The target is the sulfur carrier protein ThiS from Bacteria, a small protein that carries sulfur for thiamine biosynthesis; the sequence shown may be one domain of it. The binder is an antibody Fv, a heavy-chain and a light-chain variable domain. No laboratory measurements stand behind what follows: structures and binding effects alike are computational predictions. Residues are numbered sequentially along each chain as shown.

Target sequence: MAIYLNGKKEEIEENVSISNLLEVRKIRPEVVTVELNNTTIKREQYGCTVLKNQDQVEFVYFMGGGREWKQNLKEMR

Starting antibody: VH: EVKLVESGGGLVKPGGSLKLSCTASGISKYVFIMSWVRQIPEKRLEWVASIFPDGTTYYPDSVKGRFTISRDNVRNILYLQMSSLRSEDTALYYCARGAPLQYWGQGTLVTVSS VL: DIVMTQAAFSNPVTLGTSASISCRSTKSLHIAEGYYALYWYLQKPGQSPQLLIYQGYDRHSGVPDRFSSSGSGTDFTLRISRVEAEDVGVYYCAQRLGYSFTFGGGTKLEIK

A model of the two together, with the target as the first chain:
């Protein structure tokens, strides 16, 4: 199945959770906010929130002071 | 295709111990939540254990301290160590995979009887 | 603990008509907009449970679109349109708002 992660198409297995995706990408949960289909998912729900085909997933990274610099980096790609 | 097969069920006396196994088919780069769910015949389902990708485990109060879930990620085997068994633990024990429990085995029967 | 309540039997239905199965929780299952910690399972006679609906509204892969879930907060309904003979079994709702799973008592679907 396919999702869109930060605007890029990614092939993943069925029933992969947000936590699964973070783990294989070696991203610490505390350094991101995750948006799923334009909805913020709380960190305590990452382990139990399962992705489905064509989901739009955004990892929004915090920089010191809580700023959202990841949006600028995504646009530069 | 994911296939789960439980084993290790049987007859045991109250106060006894039993270790259940569940083999999972398939290879994945993801470590999924694994769970044990039991069912007394013609009765409701009851969740009894989960192990999360980070190794953290969770239990309901009914089995906490008596049951231990563990797994071997290399061999793809899930375990349930049961001790201090009681007659109310008599049930069909299912292995299930994933956060929403999307894959289930056939179950293995545990009978606790004097 | 969050208690999930279902009636033990649905009203018997005629093949090809619609059935509805209700589920109530003692606490809101809201996670986020469009996401609830609510699951539906079917256990056909002699079989293991199978997932129908997850995260409140999402059909599991291979589940026909005649199965749908609705409701919010604490009150949820599974609707089965055009009931078929193979739909016979016990339907369970369940929740995992935190780490604990709890199941409803199950509702047996009966065909006239």
């Amino acid at each position: 199945m396919a999702i869109y992660l930060n605007g890029k198409k990614e092939e993943i297995e069925e029933n992969v959770s947000i936590s699964n995706l973070l783990e294989v990408r070696k991203i610490r949960p505390e350094v991101v906010t995750v948006e799923l289909n334009n909805t913020t998912i709380k960190r305590e729900q990452y382990g139990c929130t399962v992705l489905k085909n064509q989901d739009q997933v955004e990892f929004v990274y915090f920089m010191g002071g809580g700023r959202e610099w990841k949006q600028n980096l995504k646009e530069m790609r | 295709e994911v296939k789960l097969v439980e084993s290790g069920g049987g007859l045991v006396k109250p106060g006894g111990s039993l270790k259940l196994s569940c083999t999972a088919s398939g290879i994945s780069k993801y470590v999924f939540i694994m769970s044990w769910v039991r069912q007394i015949p013609e009765k409701r389902l009851e969740w009894v254990a989960s192990i999360f990708p980070d190794g953290t485990t969770y239990y309901p109060d009914s089995v906490k301290g008596r049951f231990t879930i563990s797994r071997d990620n290399v061999r793809n085997i899930l375990y349930l160590q049961m001790s201090s068994l009681r007659s109310e633990d008599t049930a069909l024990y299912y292995c299930a995979r994933g956060a929403p429990l999307q894959y289930w085995g056939q179950g293995t029967l545990v009978t606790v009887s004097s | 603990d969050i208690v999930m309540t279902q009636a033990a039997f649905s009203n018997p239905v005629t093949l090809g008509t619609s059935a509805s199965i209700s589920c109530r929780s003692t606490k809101s299952l809201h996670i986020a907009e469009g996401y609830y910690a609510l699951y539906w399972y079917l256990q056909k006679p002699g079989q293991s449970p199978q997932l129908l609906i997850y995260q409140g509204y999402d059909r599991h892969s291979g589940v026909p679109d005649r199965f749908s879930s609705s409701g919010s907060g604490t009150d949820f309904t599974l609707r089965i349109s055009r009931v078929e003979a193979e739909d016979v079994g016990v339907y369970y709702c369940a929740q995992r708002l935190g780490y604990s799973f709890t199941f409803g008592g199950g509702t047996k679907l009966e065909i006239k």

The site combines a helical stretch around target Asn20 to Val24, the loop from Glu13 to Val16, and a second patch running from Glu44 to Lys52, with Leu36, Asn37 and Asp55 nearby. It is mixed in character: acidic at Glu13, Glu14, Glu23 and Glu44, basic at Lys52, and greasy at Val16, Val24, Leu36 and Val50. In the starting model, heavy-chain CDR-H1 covers the helix and the first loop, CDR-H3 reaches Asn15 and Val50, and the light chain covers the second patch.

### Variant 1: light-chain Q55V

Light-chain Gln55 sits in CDR-L2, where its side chain hydrogen-bonds to the backbone of target Val50 and packs against that residue. The mutation puts valine there. This variant is expected to be a weaker binder than the starting antibody, which remains the working design. Val55 makes only slight contact with Val50 and Lys52. Small gains appear elsewhere, such as heavy-chain Tyr30 reaching Ile12, but heavy-chain Phe52 and Ala99 lose their packing on Cys48. A likely reason is that valine cannot form the side-chain hydrogen bond that glutamine supplies.

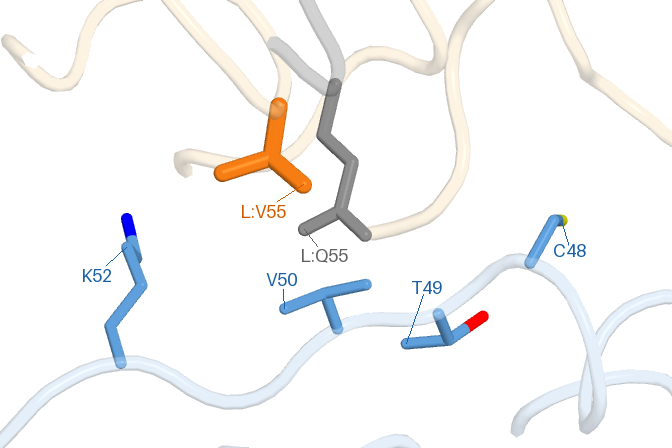
Light-chain Q55V beside target Cys48, Thr49, Val50 and Lys52, with the old side chain in gray, the new one in orange and the target's residues in blue. These views use one predicted model apiece and draw its polar contacts as dashes; the text follows the consensus of the predictions, so the two can differ.

### Variant 2: light-chain H60Q

Light-chain His60, also in CDR-L2, only grazes target Asn15. The mutation replaces it with glutamine. Predicted binding is improved, and H60Q is carried forward into the working design. Gln60 itself makes no more than light contact, now with Glu14. The clearer change is in CDR-H3, where heavy-chain Gln102 and Tyr103 gain hydrogen bonds to Glu14. The new side chain's own contacts therefore do not explain the gain, which may come from a small resettling of the interface.

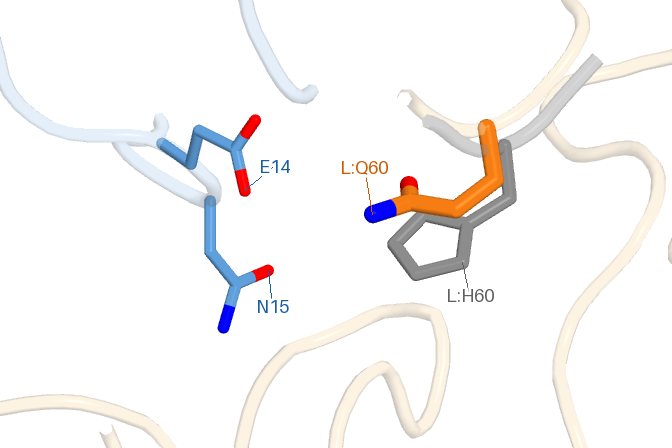
Light-chain H60Q beside target Glu14 and Asn15.

### Variant 3: heavy-chain V31P + heavy-chain P53G + light-chain Y35R

Three positions change together. Heavy-chain Val31, in CDR-H1, makes a backbone hydrogen bond to target Asn20; heavy-chain Pro53, in CDR-H2, lightly touches Asn20; light-chain Tyr35, in CDR-L1, packs against Leu36 and hydrogen-bonds to Asn37. The triple variant is predicted to bind better, and all three mutations enter the working design. Pro31 keeps the backbone hydrogen bond and adds packing on Glu23. Gly53 lies lightly against Glu23, while neighboring Asp54 gains a backbone hydrogen bond to that residue despite their like charges. Arg35 packs against Leu36 and Lys52, hydrogen-bonds to the backbone of Val50 and forms a salt bridge with Asp55, though it also sits near the like-charged Lys52. The added contacts plausibly outweigh the packing lost at Cys48, but the gain cannot be assigned to any one mutation.

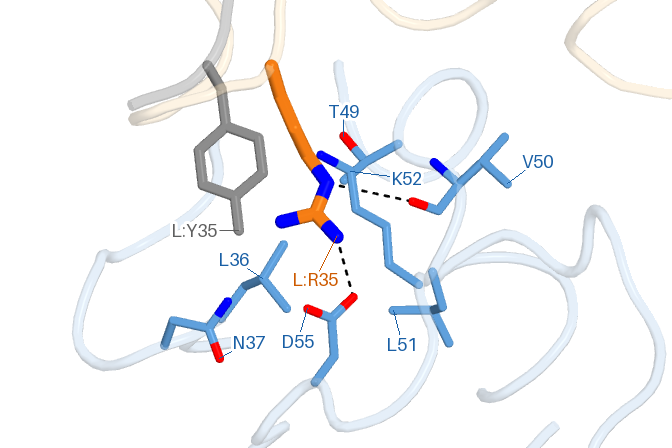
Light-chain Y35R beside target Leu36, Asn37, Thr49, Val50, Leu51, Lys52 and Asp55.

### Variant 4: heavy-chain S28R + heavy-chain A99K

Heavy-chain Ser28, in CDR-H1, hydrogen-bonds to target Glu13. Heavy-chain Ala99, in CDR-H3, has light contact with Gly47, Cys48 and Val50. The mutations introduce two long, positively charged side chains. By the model, this variant is far less likely to bind, and the working design stands. Neither new residue can be placed reliably, so no new contacts can be described. Arginine's charge would suit Glu13, so the bulk of lysine beside Gly47 and Cys48 is one possible problem, though the pair is not separated.

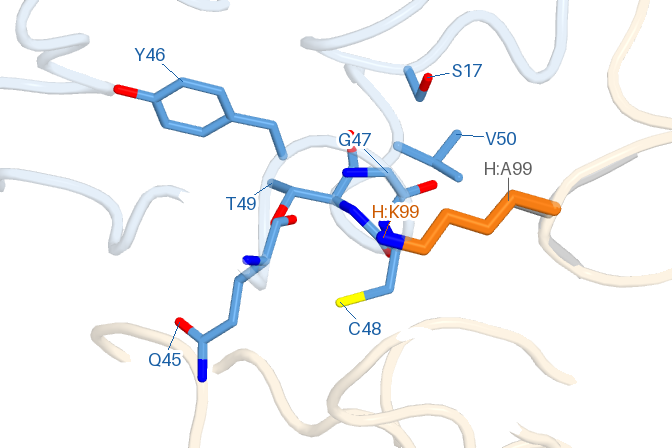
Heavy-chain A99K, laid onto the earlier design's pose, beside target Ser17, Gln45, Tyr46, Gly47, Cys48, Thr49 and Val50.

### Variant 5: heavy-chain F32Q + light-chain Y54N

Both mutations exchange an aromatic residue for a polar one. Heavy-chain Phe32, in CDR-H1, packs against target Val16; light-chain Tyr54, a framework residue next to CDR-L2, packs against Val50. Computed binding goes down by a large margin, and neither mutation is kept. Gln32 makes only slight contact with Asn15 and Asn20, and Asn54 has no steady contact at all. Heavy-chain Pro100 also loses its packing on Val50. The likely reason is that these smaller, polar side chains do not replace aromatic cover over the two valines, although the share of each is unknown.

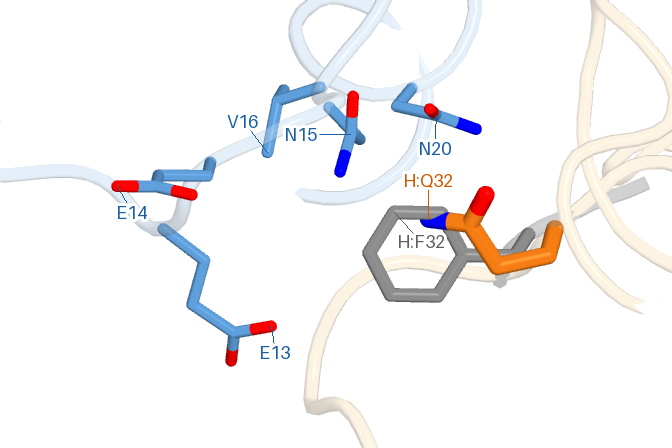
Heavy-chain F32Q beside target Glu13, Glu14, Asn15, Val16 and Asn20.

### Variant 6: heavy-chain G53S + light-chain S61A + light-chain Y99F

Heavy-chain Gly53 lies lightly against target Glu23. Light-chain Ser61, in CDR-L2, hydrogen-bonds to Glu14, and light-chain Tyr99, in CDR-L3, packs against Glu44. With all three changed, the variant is expected to be a much weaker binder, so the working design is unchanged. Ser53 gains packing on Ser19 and a hydrogen bond to Asn20, and Phe99 keeps the packing on Glu44. Ala61, however, has no steady contact, and heavy-chain Asp54 loses its backbone hydrogen bond to Glu23. Those two lost hydrogen bonds may outweigh what serine gains, but the mutations are not tested apart.

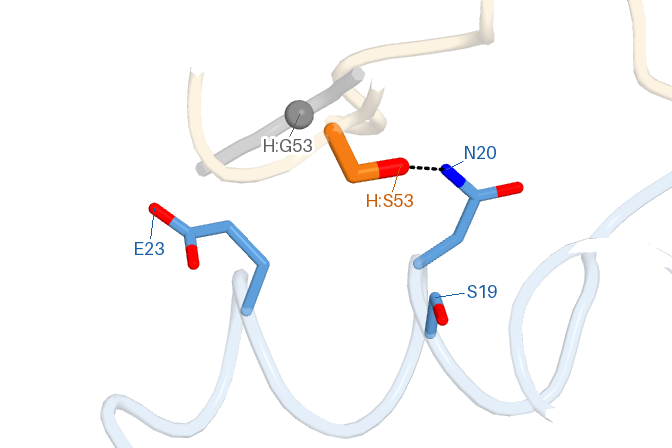
Heavy-chain G53S beside target Ser19, Asn20 and Glu23.

### Variant 7: heavy-chain D54G + heavy-chain L101F

Heavy-chain Asp54, in CDR-H2, makes a backbone hydrogen bond to target Glu23 while its acidic side chain sits near that like-charged residue. Heavy-chain Leu101, in CDR-H3, has no steady target contact. The double variant is predicted to bind much worse, and it is set aside. Gly54 retains the backbone hydrogen bond and removes the like charge, and Phe101 still touches nothing on the target. Losses appear elsewhere: Pro100 leaves Val50, Gln102 loses its hydrogen bond to Asn15, and light-chain Ile31 leaves Thr49. The contacts at the mutated positions do not explain the size of the drop.

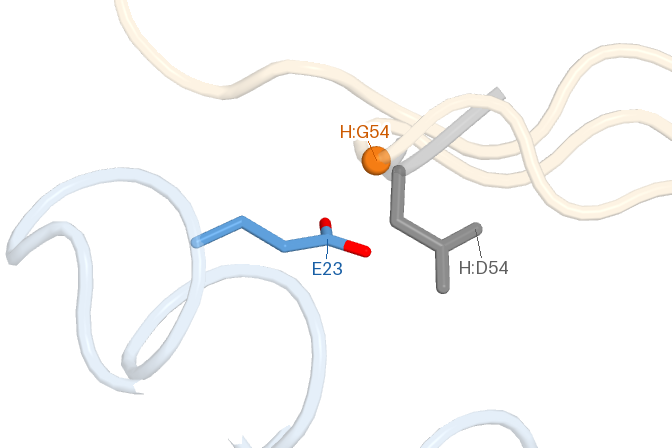
Heavy-chain D54G beside target Glu23.

### Variant 8: heavy-chain Y30D + heavy-chain F32A

Heavy-chain Tyr30 is the broadest contact in CDR-H1, packing against target Ile12, Glu13, Val16, Asn20 and Val24. Phe32 packs against Val16 beside it. The mutations remove both aromatic rings. Predicted binding is greatly reduced, and the working design keeps Tyr30 and Phe32. Neither Asp30 nor Ala32 has a trustworthy placement in the model. Lost aromatic surface is the likely reason, perhaps worsened by an acidic side chain near Glu13.

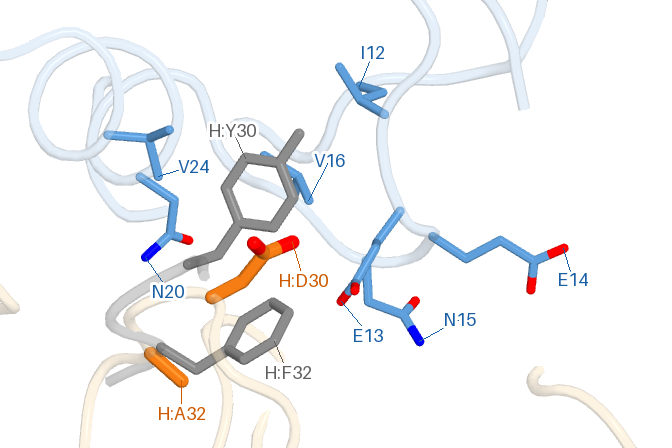
Heavy-chain Y30D and F32A beside target Ile12, Glu13, Glu14, Asn15, Val16, Asn20 and Val24.

### Variant 9: heavy-chain S28T + heavy-chain Y30V

Here Ser28, with its hydrogen bond to target Glu13, becomes threonine, and Tyr30, with its wide packing from Ile12 to Val24, becomes valine. The model rates this variant far less likely to bind, and neither mutation is adopted. Both new residues lack a dependable pose. Since serine and threonine are chemically similar, the suspicion falls on position 30, where valine is greasy but much smaller than tyrosine; the pair alone cannot prove it.

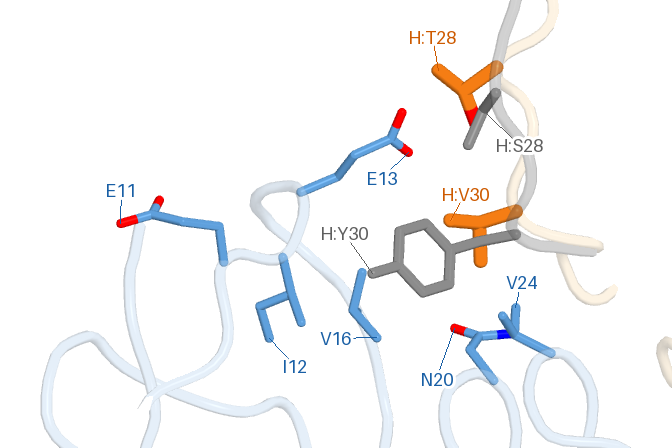
Heavy-chain Y30V and S28T beside target Glu11, Ile12, Glu13, Val16, Asn20 and Val24.

### Variant 10: heavy-chain S28T + heavy-chain Q102A

The S28T mutation returns, now joined by a change in CDR-H3. Ser28 hydrogen-bonds to target Glu13, and Gln102 both hydrogen-bonds to and packs against Asn15. This variant is expected to be a stronger binder, and both mutations join the working design. Thr28 keeps the hydrogen bond to Glu13. Ala102 gives up the one to Asn15 but still packs there, now alongside Phe32 and Pro100, and light-chain Gln55 gains a hydrogen bond to the backbone of Cys48. One possibility is that the smaller alanine leaves room for closer packing around Asn15, though the two mutations are not separated.

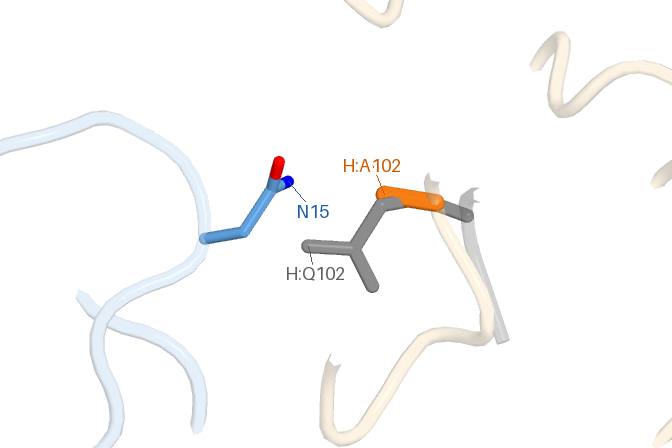
Heavy-chain Q102A beside target Asn15.

### Variant 11: light-chain R35E + light-chain R96F + light-chain G98Y

Arg35 packs against target Leu36 and Lys52, hydrogen-bonds to the backbone of Val50 and pairs with Asp55. In CDR-L3, Arg96 packs against Cys48, and Gly98 has slight contact with Glu44 and Cys48. Changing all three makes computed binding fall sharply, and the working design stays as it is. Glu35 forms a salt bridge with Lys52 but now lies near the like-charged Asp55. Phe96 packs against Gly47 and Cys48, and Tyr98 against Glu44 and Gln45. Contacts by Ala102, Ile31 and Gln55 are lost. The new charge conflict at Asp55 may contribute, but the bulky CDR-L3 changes cannot be excluded.

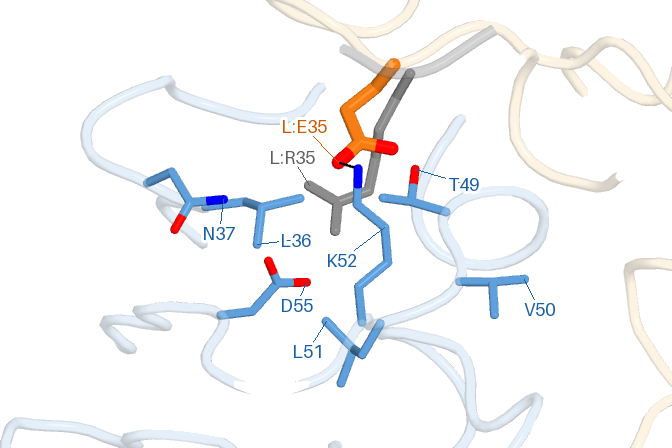
Light-chain R35E beside target Leu36, Asn37, Thr49, Val50, Leu51, Lys52 and Asp55.

### Variant 12: light-chain R35Y + light-chain Q60H

This variant restores the starting residues at two light-chain positions: Arg35, with its contacts to target Leu36, Val50, Lys52 and Asp55, and Gln60, which now hydrogen-bonds to Asn15. Predicted binding is essentially unchanged, and the working design is retained. Tyr35 packs against Leu36 and Lys52 and hydrogen-bonds to Asn37 and Asp55, while His60 hydrogen-bonds to Glu14. Each new residue thus replaces lost contacts with others, which plausibly balances the result.

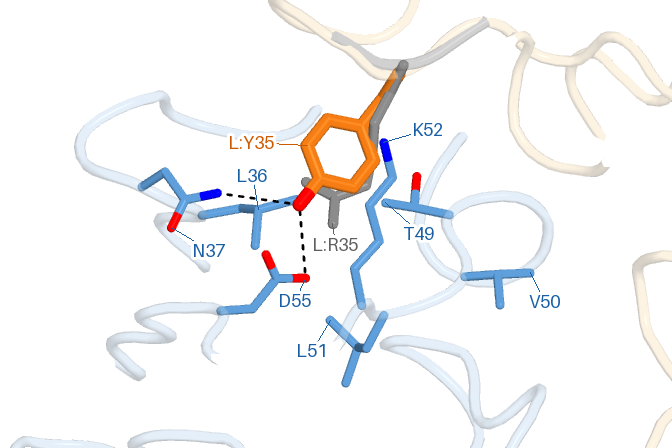
Light-chain R35Y beside target Leu36, Asn37, Thr49, Val50, Leu51, Lys52 and Asp55.

### Variant 13: heavy-chain A99S + light-chain Y54V + light-chain R59L

Ala99 lightly touches target Gly47 and Val50, Tyr54 packs against Val50, and light-chain Arg59, in CDR-L2, lightly touches Glu14. The triple variant is predicted to bind far worse, and none of it is carried forward. Ser99 gains a hydrogen bond to the backbone of Gly47 and Val54 still packs against Val50, but Leu59 has no steady contact. Phe32, Gln55 and Arg96 each lose a contact as well. Loss of a positive charge near Glu14 may contribute, but the three mutations cannot be ranked.

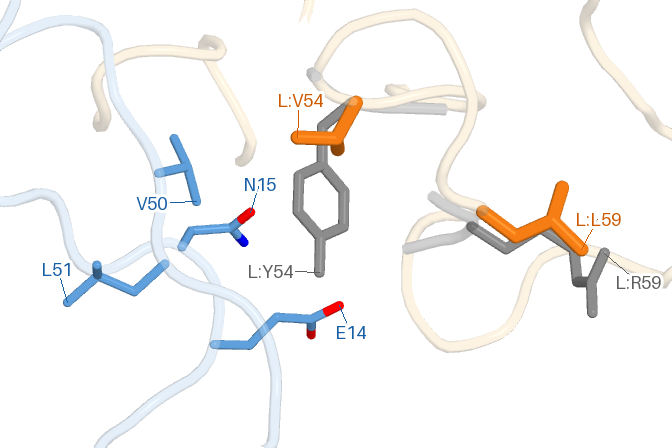
Light-chain Y54V and R59L beside target Glu14, Asn15, Val50 and Leu51.

### Variant 14: light-chain R35G

Position 35 is now changed alone. Arg35, with its packing on target Leu36 and Lys52, its hydrogen bond to Val50 and its salt bridge with Asp55, gives way to glycine. The variant is expected to be a weaker binder, and Arg35 stays. Gly35 has no steady contact with the target, and Ile31 and Gln55 also lose contacts, with Thr49 and Cys48. The simplest inference is that glycine has no side chain with which to fill this part of the site.

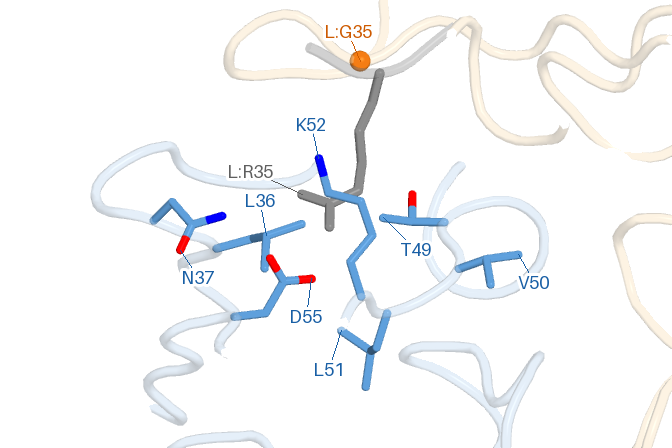
Light-chain R35G beside target Leu36, Asn37, Thr49, Val50, Leu51, Lys52 and Asp55.

### Variant 15: light-chain R35Y

The same arginine, with the same contacts, is replaced by tyrosine alone. By the model, binding is about as likely as before, so the working design does not change. Tyr35 packs against target Leu36 and Lys52 and hydrogen-bonds to Asn37 and Asp55. Ile31 shifts its packing from Thr49 to Gln45, and Gln55 loses its hydrogen bond to Cys48. Tyrosine is large and can also hydrogen-bond, which probably lets it stand in for arginine.

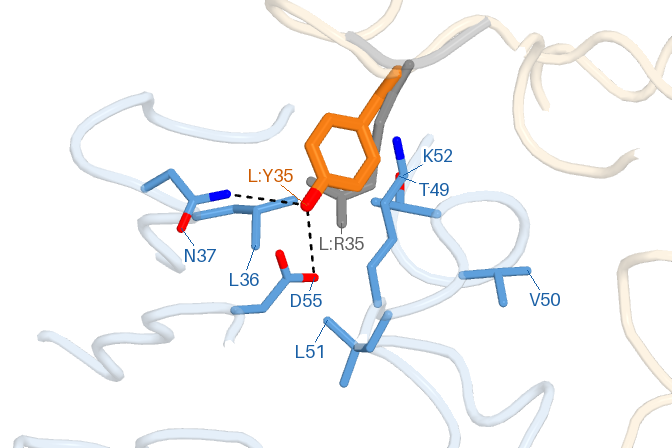
Light-chain R35Y beside target Leu36, Asn37, Thr49, Val50, Leu51, Lys52 and Asp55.

### Variant 16: heavy-chain G53L

Gly53, in CDR-H2, rests lightly near target Glu23. The mutation gives it a large greasy side chain. Computed binding goes down steeply, and glycine is kept. Leu53 does pack against Ser19 and Asn20, and Lys29 gains a backbone hydrogen bond to Glu13. In exchange, Asp54 loses its backbone hydrogen bond to Glu23 and Phe32 its packing on Asn15. Leucine's bulk probably disturbs a close approach that glycine permits.

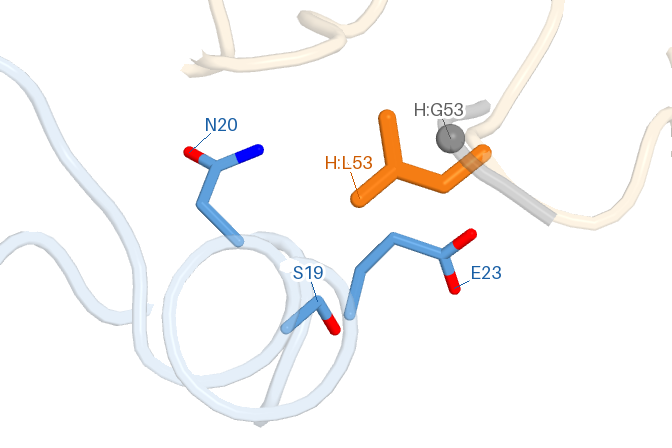
Heavy-chain G53L beside target Ser19, Asn20 and Glu23.

### The final design

The best design overall is the one reached with variant 10. It differs from the starting antibody by heavy-chain S28T + V31P + P53G + Q102A and light-chain Y35R + H60Q, and it is predicted to be a far stronger binder than that antibody.

Final antibody: VH: EVKLVESGGGLVKPGGSLKLSCTASGITKYPFIMSWVRQIPEKRLEWVASIFGDGTTYYPDSVKGRFTISRDNVRNILYLQMSSLRSEDTALYYCARGAPLAYWGQGTLVTVSS VL: DIVMTQAAFSNPVTLGTSASISCRSTKSLHIAEGRYALYWYLQKPGQSPQLLIYQGYDRQSGVPDRFSSSGSGTDFTLRISRVEAEDVGVYYCAQRLGYSFTFGGGTKLEIK

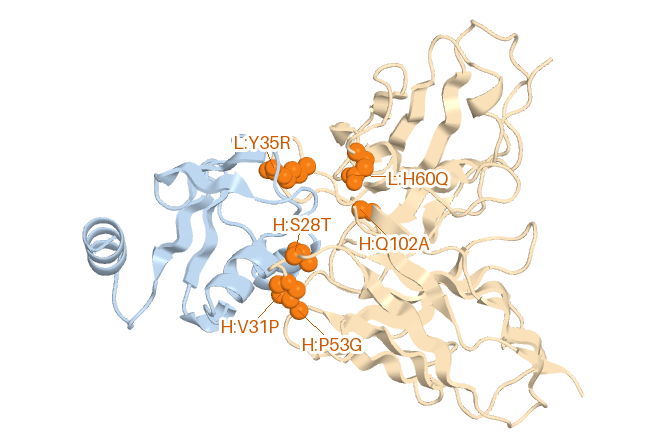
The whole final complex, with the target in pale blue, the binder in pale orange and the side chains that differ from the start as orange spheres.

### What this target wants from a binder

The predictions favor a heavy chain that covers the helix and first loop with aromatic side chains. Tyr30 spans target Ile12 to Val24 and Phe32 covers Asn15 and Val16; every variant that replaces either is predicted to be far weaker, though always with a second mutation present. Position 28 suits a small hydroxyl residue facing Glu13. Position 53 favors glycine: leucine alone is strongly disfavored, and serine fares badly in a combination. Small alanine appears suitable at 102, and at 99, where lysine and serine both occur in much weaker combinations.

On the light chain, position 35 needs a sizeable side chain that can both pack and hydrogen-bond near Leu36, Lys52 and Asp55. Arginine and tyrosine are predicted to be equivalent, glycine is worse, and glutamate appears only in a much weaker combination. Gln55 is favored over valine for its hydrogen bonding at Val50. Position 60 is less settled: glutamine improves on histidine early, yet reverting it together with position 35 later changes little. Tyr54 over Val50 and Ser61 near Glu14 look worth keeping, with the doubt that their replacements were only tested in groups. Asp58, which pairs with Lys52, is never varied, so its value is only inferred from its contacts.

What to avoid, on these predictions, is stripping the aromatic cover from CDR-H1, placing bulk at heavy-chain position 53, and leaving light-chain position 35 empty. New contacts alone are a poor guide: Leu53 gains packing, yet the variant is predicted to bind much worse.